Tuning a minibinder against exodeoxyribonuclease III

At the very end of the target chain sits an isoleucine, a greasy side chain at the tip of an exposed strand. It marks one edge of the site on our target, a sequence from the bacterial DNA repair enzyme exodeoxyribonuclease III. Every structure here is computed, and every effect on binding is a model's presumably reasonable guess rather than a measurement.

The target: MLKLCNSIVKKGKHFLLCGDYNVAHTPIDIARPKSNENSPGYLPEEREWMDKFIAAGHVDTFRHFNPGKTGCYTWWSYMGHARRNNVGWRLDYHCVDKDLMSSVKSSIIRNEVEGSDHCPVEIVIDI

The starting binder, 63 residues long: MIKFKPDEGKIRAIIDGNGPRLRIITFSESDYTFTVEDEDSSVEVTIETLKDSNLSLVTIKKS

That isoleucine is I127. The binder's third strand, around positions 20 to 25, pairs backbone to backbone with the target strand running from V121 to I127. Its sixth strand, around 55 to 62, pairs with target residues H14 to C18. In each round, a script mutates the running best. All mutations are on the binder, and its partners are marked as the target's.

What does P20N/R23G do to the third strand? Prediction: about level with the start. P20 loses its hold on target I127, and glycine gives up the salt bridge from R23 to target E122. The pose shifts, and neighbouring R21 and L22 lose contacts too. These losses don't explain the tie, and the starting design stays.

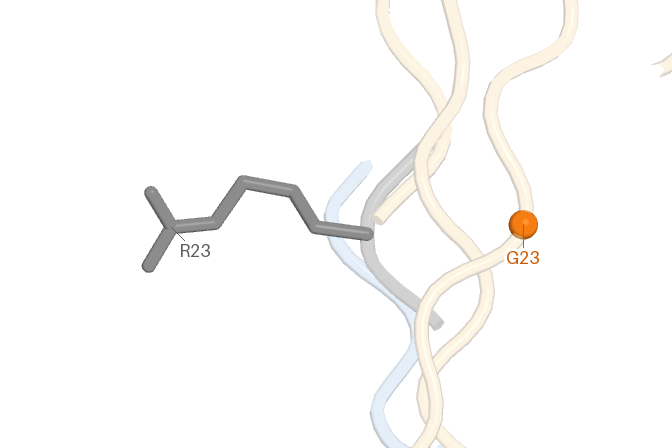
R23G, with the old binder laid onto the new pose and no target residue near enough to draw; close-ups show old side chains in gray, new ones in orange and target residues in blue. Only one of the repeated predictions is pictured each time, with dashes for its possible hydrogen bonds; the text follows the consensus of the predictions, so the two can differ.

How about R21K, on the same strand? Prediction: no real change. Arginine lies against target V124 and forms a salt bridge with target D126, while lysine only rests on D126. That bridge seems dispensable here, but the mutation is not kept.

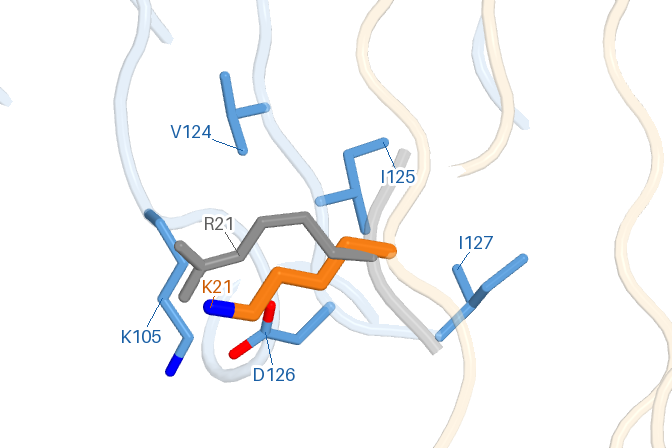
R21K beside target V124, I125 and D126.

What comes of L22F/L50Q/L55N/I60F? Prediction: a large loss. The model can no longer place the binder with confidence. Previously, L22 and I60 touch target I127, L50 touches target M1, and L55 covers target L17 and G19 to Y21. Two greasy contacts turn polar and two grow bulkier, and any of them could be responsible.

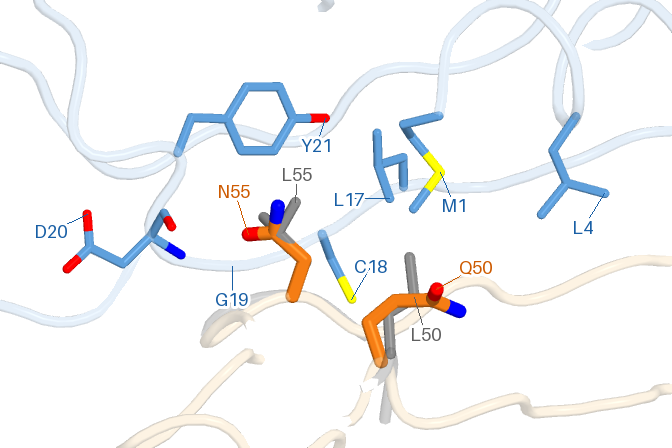
L55N and L50Q with target M1, L4 and L17 to Y21.

Where does A13V/I15V/I25E land? Prediction: it comes out ahead and becomes the running best. Positions 13 and 15, on the second strand, have no lasting target contact before or after. I25 rests on target E122, whereas glutamate just grazes target R110, P120 and V121. A negative charge may suit the neighbourhood of R110, or the valines may help the fold, but the round cannot separate these ideas.

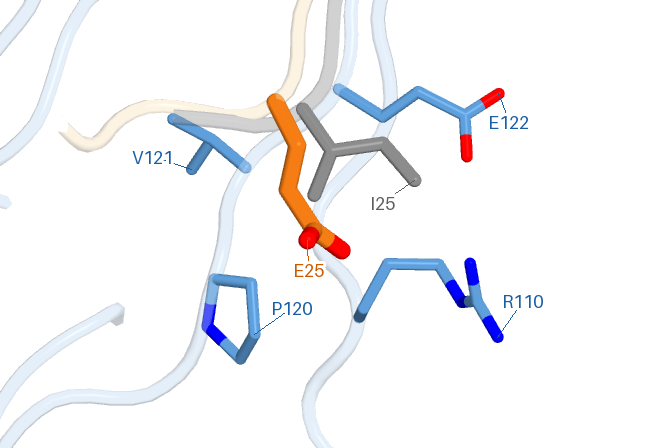
I25E among target R110, P120, V121 and E122.

And N54L/S56A/V58I/K62R, in and beside the sixth strand? Prediction: computed binding goes down. Positions 54, 56 and 58 keep their backbone hydrogen bonds to target D20, C18 and L16. L54 adds packing on D20, and R62 hydrogen-bonds to target S103 and D126, which the lysine does not. Although I24 loses touch with target L16, the contacts offer little reason for the drop.

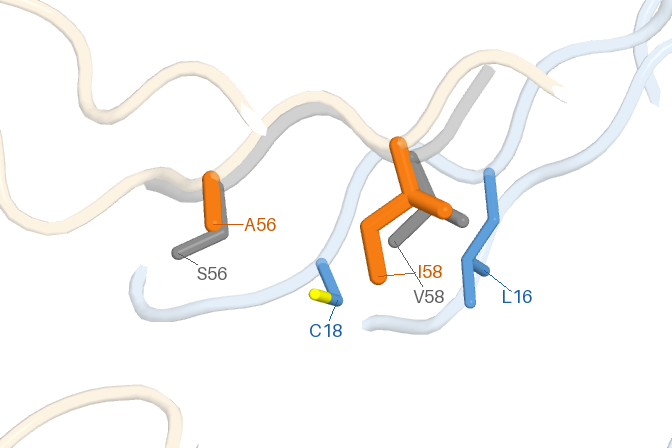
V58I and S56A opposite target L16 and C18.

What happens with R23L/L57K? Prediction: binding weakens sharply. No reliable pose emerges. R23 gives up its bridge to target E122, but the first round tolerates that. The likelier culprit is lysine at 57, where leucine sits among target L4, I8, F15 and L17. Burying a charge in such an oily pocket is usually costly.

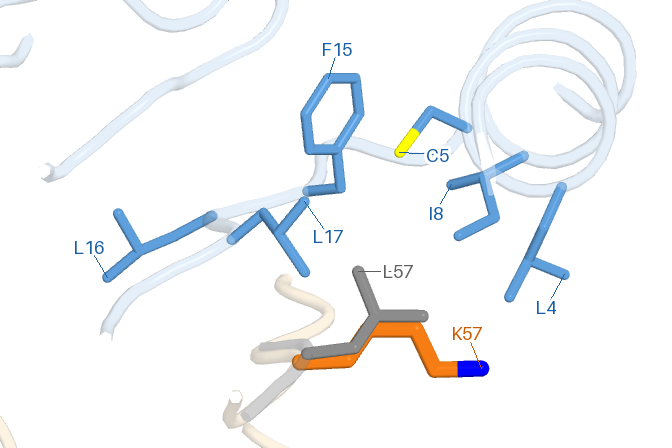
L57K facing target L4, I8, F15 and L17.

How does R23G/I24F fare? Prediction: essentially a tie, so the running best stays. Glycine loses the bridge to target E122 but also removes a positive charge near target R110. F24 keeps neither the isoleucine's packing on target L16 nor its backbone bond to target I123. Why this costs so little is unclear.

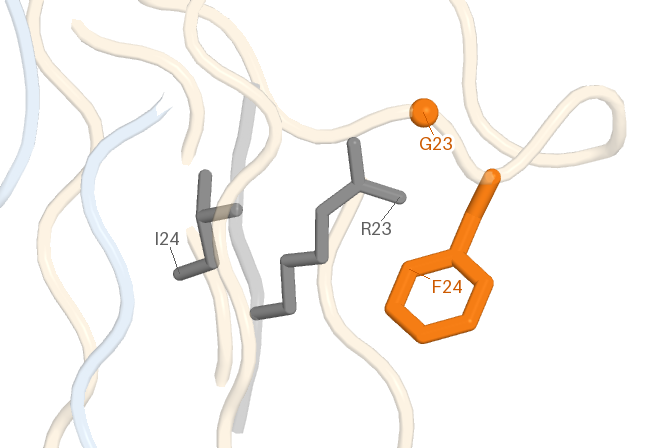
I24F and R23G, with the old binder laid onto the new pose and no target residue near enough to draw.

What about I24P/L55A, one mutation on each pairing strand? Prediction: the pair comes out behind. Proline has no backbone NH to donate, and the pairing with target I123 disappears as the pose shifts. Alanine reaches only target Y21, where leucine also covers target L17 and G19. Either a disrupted strand or thinner packing could account for it.

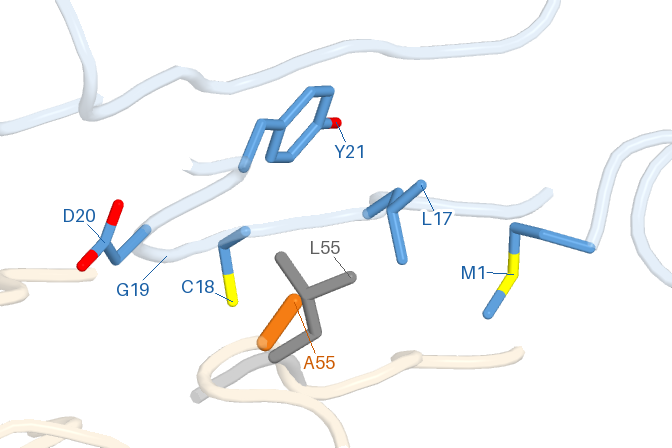
L55A beside target L17 to Y21.

What is the effect of R21Y/Y32D/L55M/V58I? Prediction: a loss in binding. Tyrosine drops the contacts of R21 with target V124 and D126. M55 retains target L17 and Y21 but not G19, I58 holds target L16 as valine does, and position 32 stays out of the interface. No single cause can be picked out.

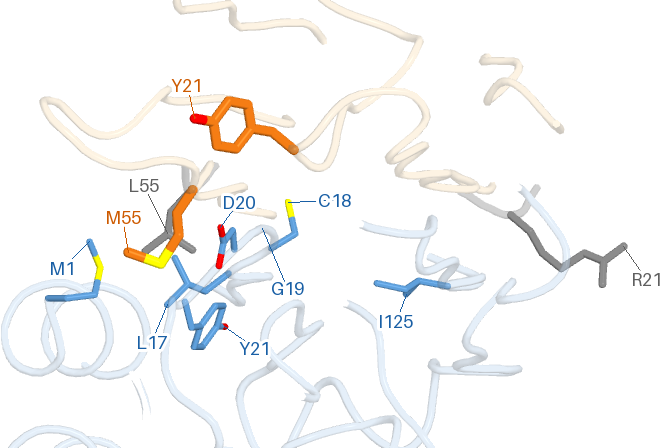
L55M and R21Y with target L17 to Y21 and I125.

What does R23Y do alone? Prediction: it strengthens binding and is carried forward. Arginine bridges to target E122 but sits near the like charge of target R110. Tyrosine packs on E122 and hydrogen-bonds to it, plausibly keeping a useful contact without the repulsion. Nearby, P20 gains packing on target I127, I24 reaches target C18, and the backbone of T26 bonds to target H94.

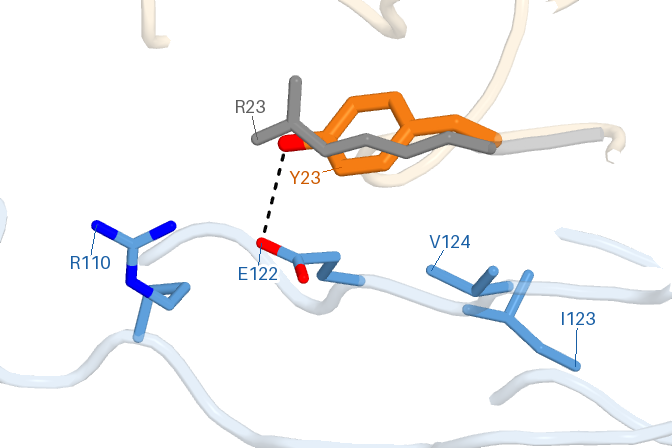
R23Y with target R110, E122, I123 and V124.

Where does P20S/L22F/F27L/K61E leave things? Prediction: far behind the running best. Positions 20 and 22 let go of target I125 and I127, and the loop residue at 27 leaves target C18 and G19. The pose shifts so that the fifth strand, through V43 and V45, takes over pairing with the target's tail. E61 forms a salt bridge with target K13, which apparently cannot offset the rearrangement.

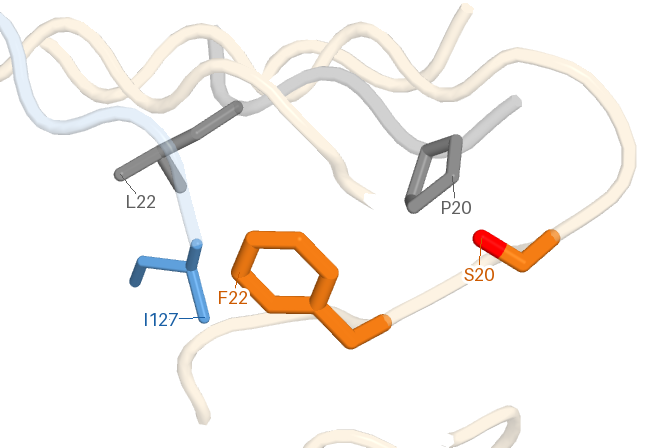
L22F and P20S near target I127, with the old binder laid onto the new pose.

How does R12T/L55M compare? Prediction: a gain, giving a new running best. Position 12 stays clear of the target, and methionine covers target G19, D20 and Y21 just as leucine does. Its flexible chain may fit that loop more comfortably, but L55M also appears in an earlier losing set, and the contacts don't say which mutation helps.

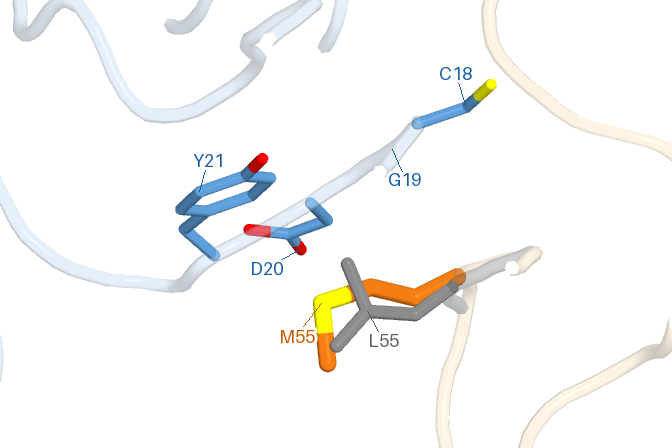
L55M against target C18 to Y21.

What follows from I11L/S56A? Prediction: computed binding falls steeply. Position 11, on the second strand, makes no steady target contact, and A56 keeps the backbone bond to target C18. The visible damage lies in the loop after the third strand, where T26 loses hydrogen bonds to target H94 and V121, and F27 comes off C18.

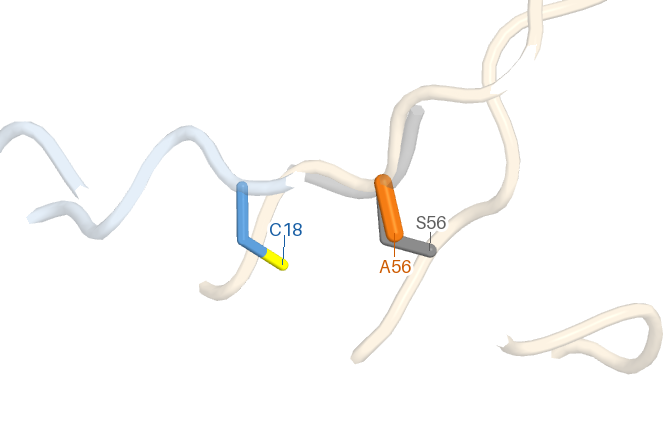
S56A opposite target C18, in the I11L/S56A design.

And P6V/S56A? Prediction: binding weakens. A56 again keeps its bond to target C18, but the pose shifts. Position 6, previously in a loop away from the interface, now touches C18 and pairs with target V121, while P20 and R21 leave target I127 and V124. The new arrangement seems a poor trade.

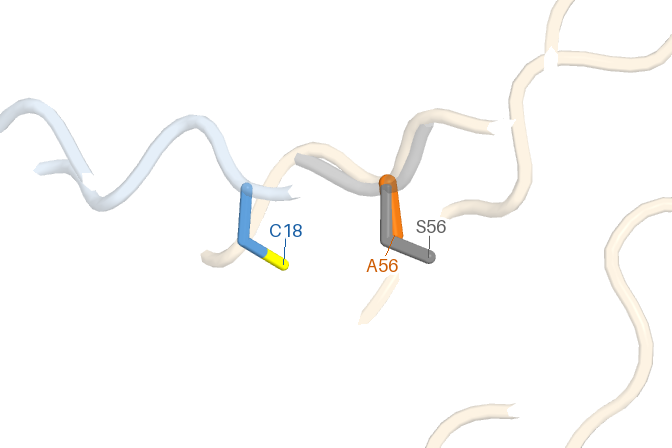
S56A opposite target C18, in the P6V/S56A design.

What does I11L do by itself? Prediction: it comes out behind. Neither side chain has a stable target contact, so the cost may arise within the binder's fold. The drop is smaller than with I11L/S56A, which suggests that removing the serine hydroxyl adds harm of its own, even with the backbone bond intact.

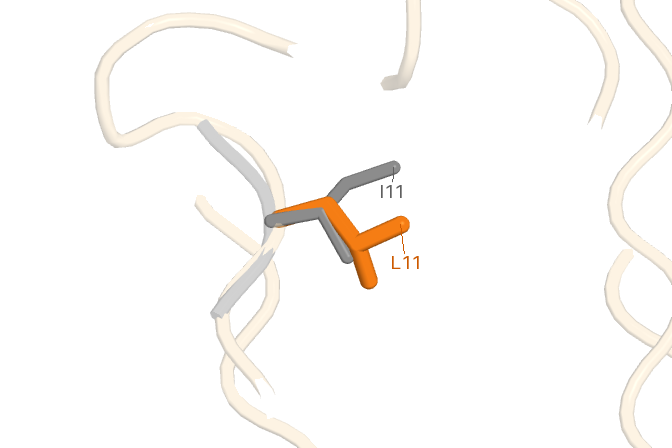
I11L, with no target residue near enough to draw.

What is the result of E8D/G17K/L57I/K61E? Prediction: computed binding goes up, and the running best takes on all four. Loop positions 8 and 17 remain off the interface. I57 fills the same pocket as leucine, among target L4, I8, F15 and L17. Lysine at 61 lies against target K13, positive beside positive, and glutamate turns that into a salt bridge. This is an appealing explanation, though K61E is never tested alone.

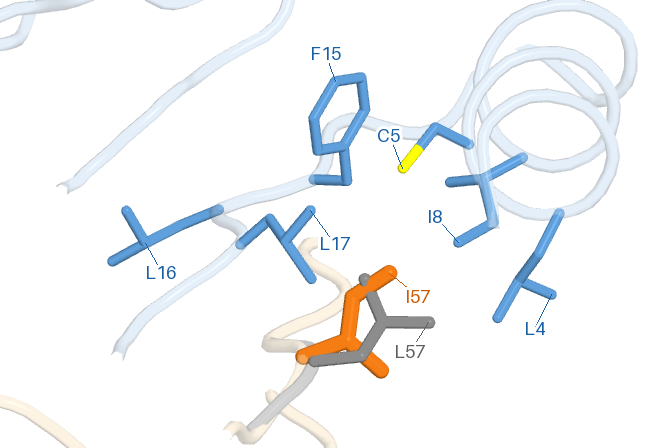
L57I among target L4, I8, F15 and L17.

How does R21Y/I24V/F27L/S56A turn out? Prediction: a heavy loss. Position 21 leaves target V124 and D126, position 24 leaves target C18 and I123, and position 27 leaves target C18 and G19. A56 stays paired, but the pose shifts and P20 and L22 lose their backbone bonds too. Smaller side chains around C18 may loosen this side of the interface, though the blame cannot be divided.

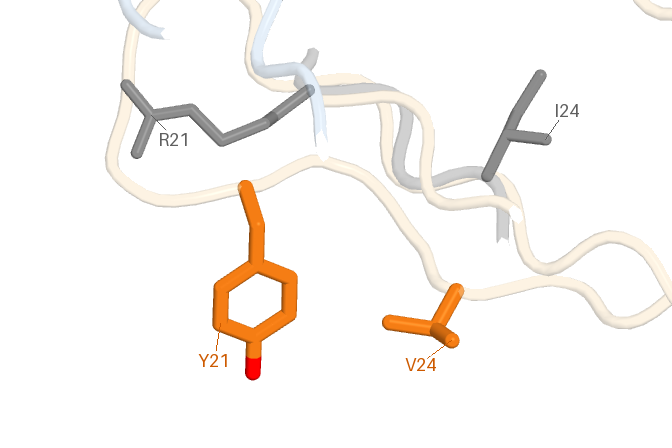
I24V and R21Y, with the old binder laid onto the new pose and no target residue near enough to draw.

What about Y23G/I24V/E25P/V58I? Prediction: it falls well behind. I58 still holds target L16, but positions 23 to 25 lose target V124, I123, C18 and P120. The pose shifts, and residues 9 to 11 take their turn along the target's tail. Glycine and proline are both poor strand formers, so together they may undo the third strand's pairing.

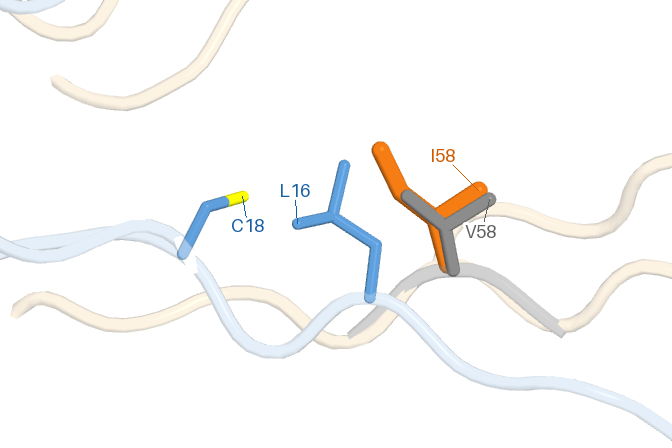
V58I beside target L16 and C18.

The best design overall is the one from round 16, carrying E8D/R12T/A13V/I15V/G17K/R23Y/I25E/L55M/L57I/K61E. It is predicted to bind far better than the start, with a confidently modelled interface.

Its sequence: MIKFKPDDGKITVIVDKNGPRLYIETFSESDYTFTVEDEDSSVEVTIETLKDSNMSIVTIEKS

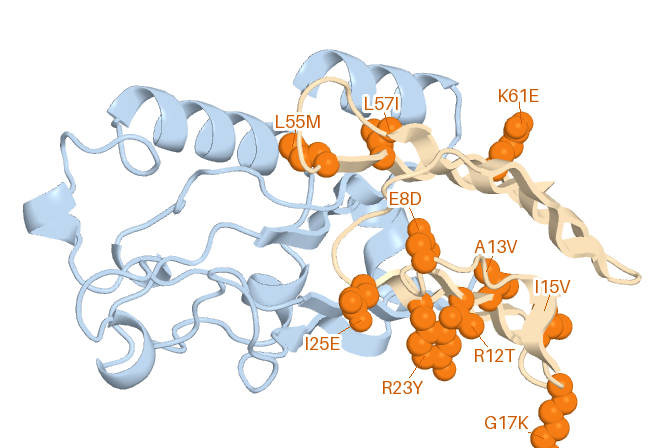
The whole final complex, with the target in pale blue, the binder in pale orange and side chains that differ from the start as orange spheres.

The predictions favor a binder that pairs with both target strands. Binder positions 20, 22, 24 and 26 bond to the backbone of target I127, I125, I123 and V121, while 54, 56, 58 and 60 do the same with target D20, C18, L16 and H14. Around that frame, they favor greasy side chains: leucine or isoleucine at 57 for the pocket beside target F15, methionine or leucine at 55, P20 and L22 against target I127, and I24 and F27 against target C18.

At the edges, the clearest preference is tyrosine over arginine at 23, although in the final model it rests on target V124 and no longer bonds to E122. Glutamates at 25 and at 61, the latter facing target K13, belong to improving sets. Arginine and lysine do about equally well at 21, and serine is preferred at 56.

The predictions disfavor I11L and S56A most directly. With less certainty, since these come only in combination, they also disfavor a charge at 57, a short or polar residue at 55, proline at 24 or 25, and R21Y, L22F, F27L and V58I. No mutation set that shifts the pose comes out ahead, even when it picks up new contacts.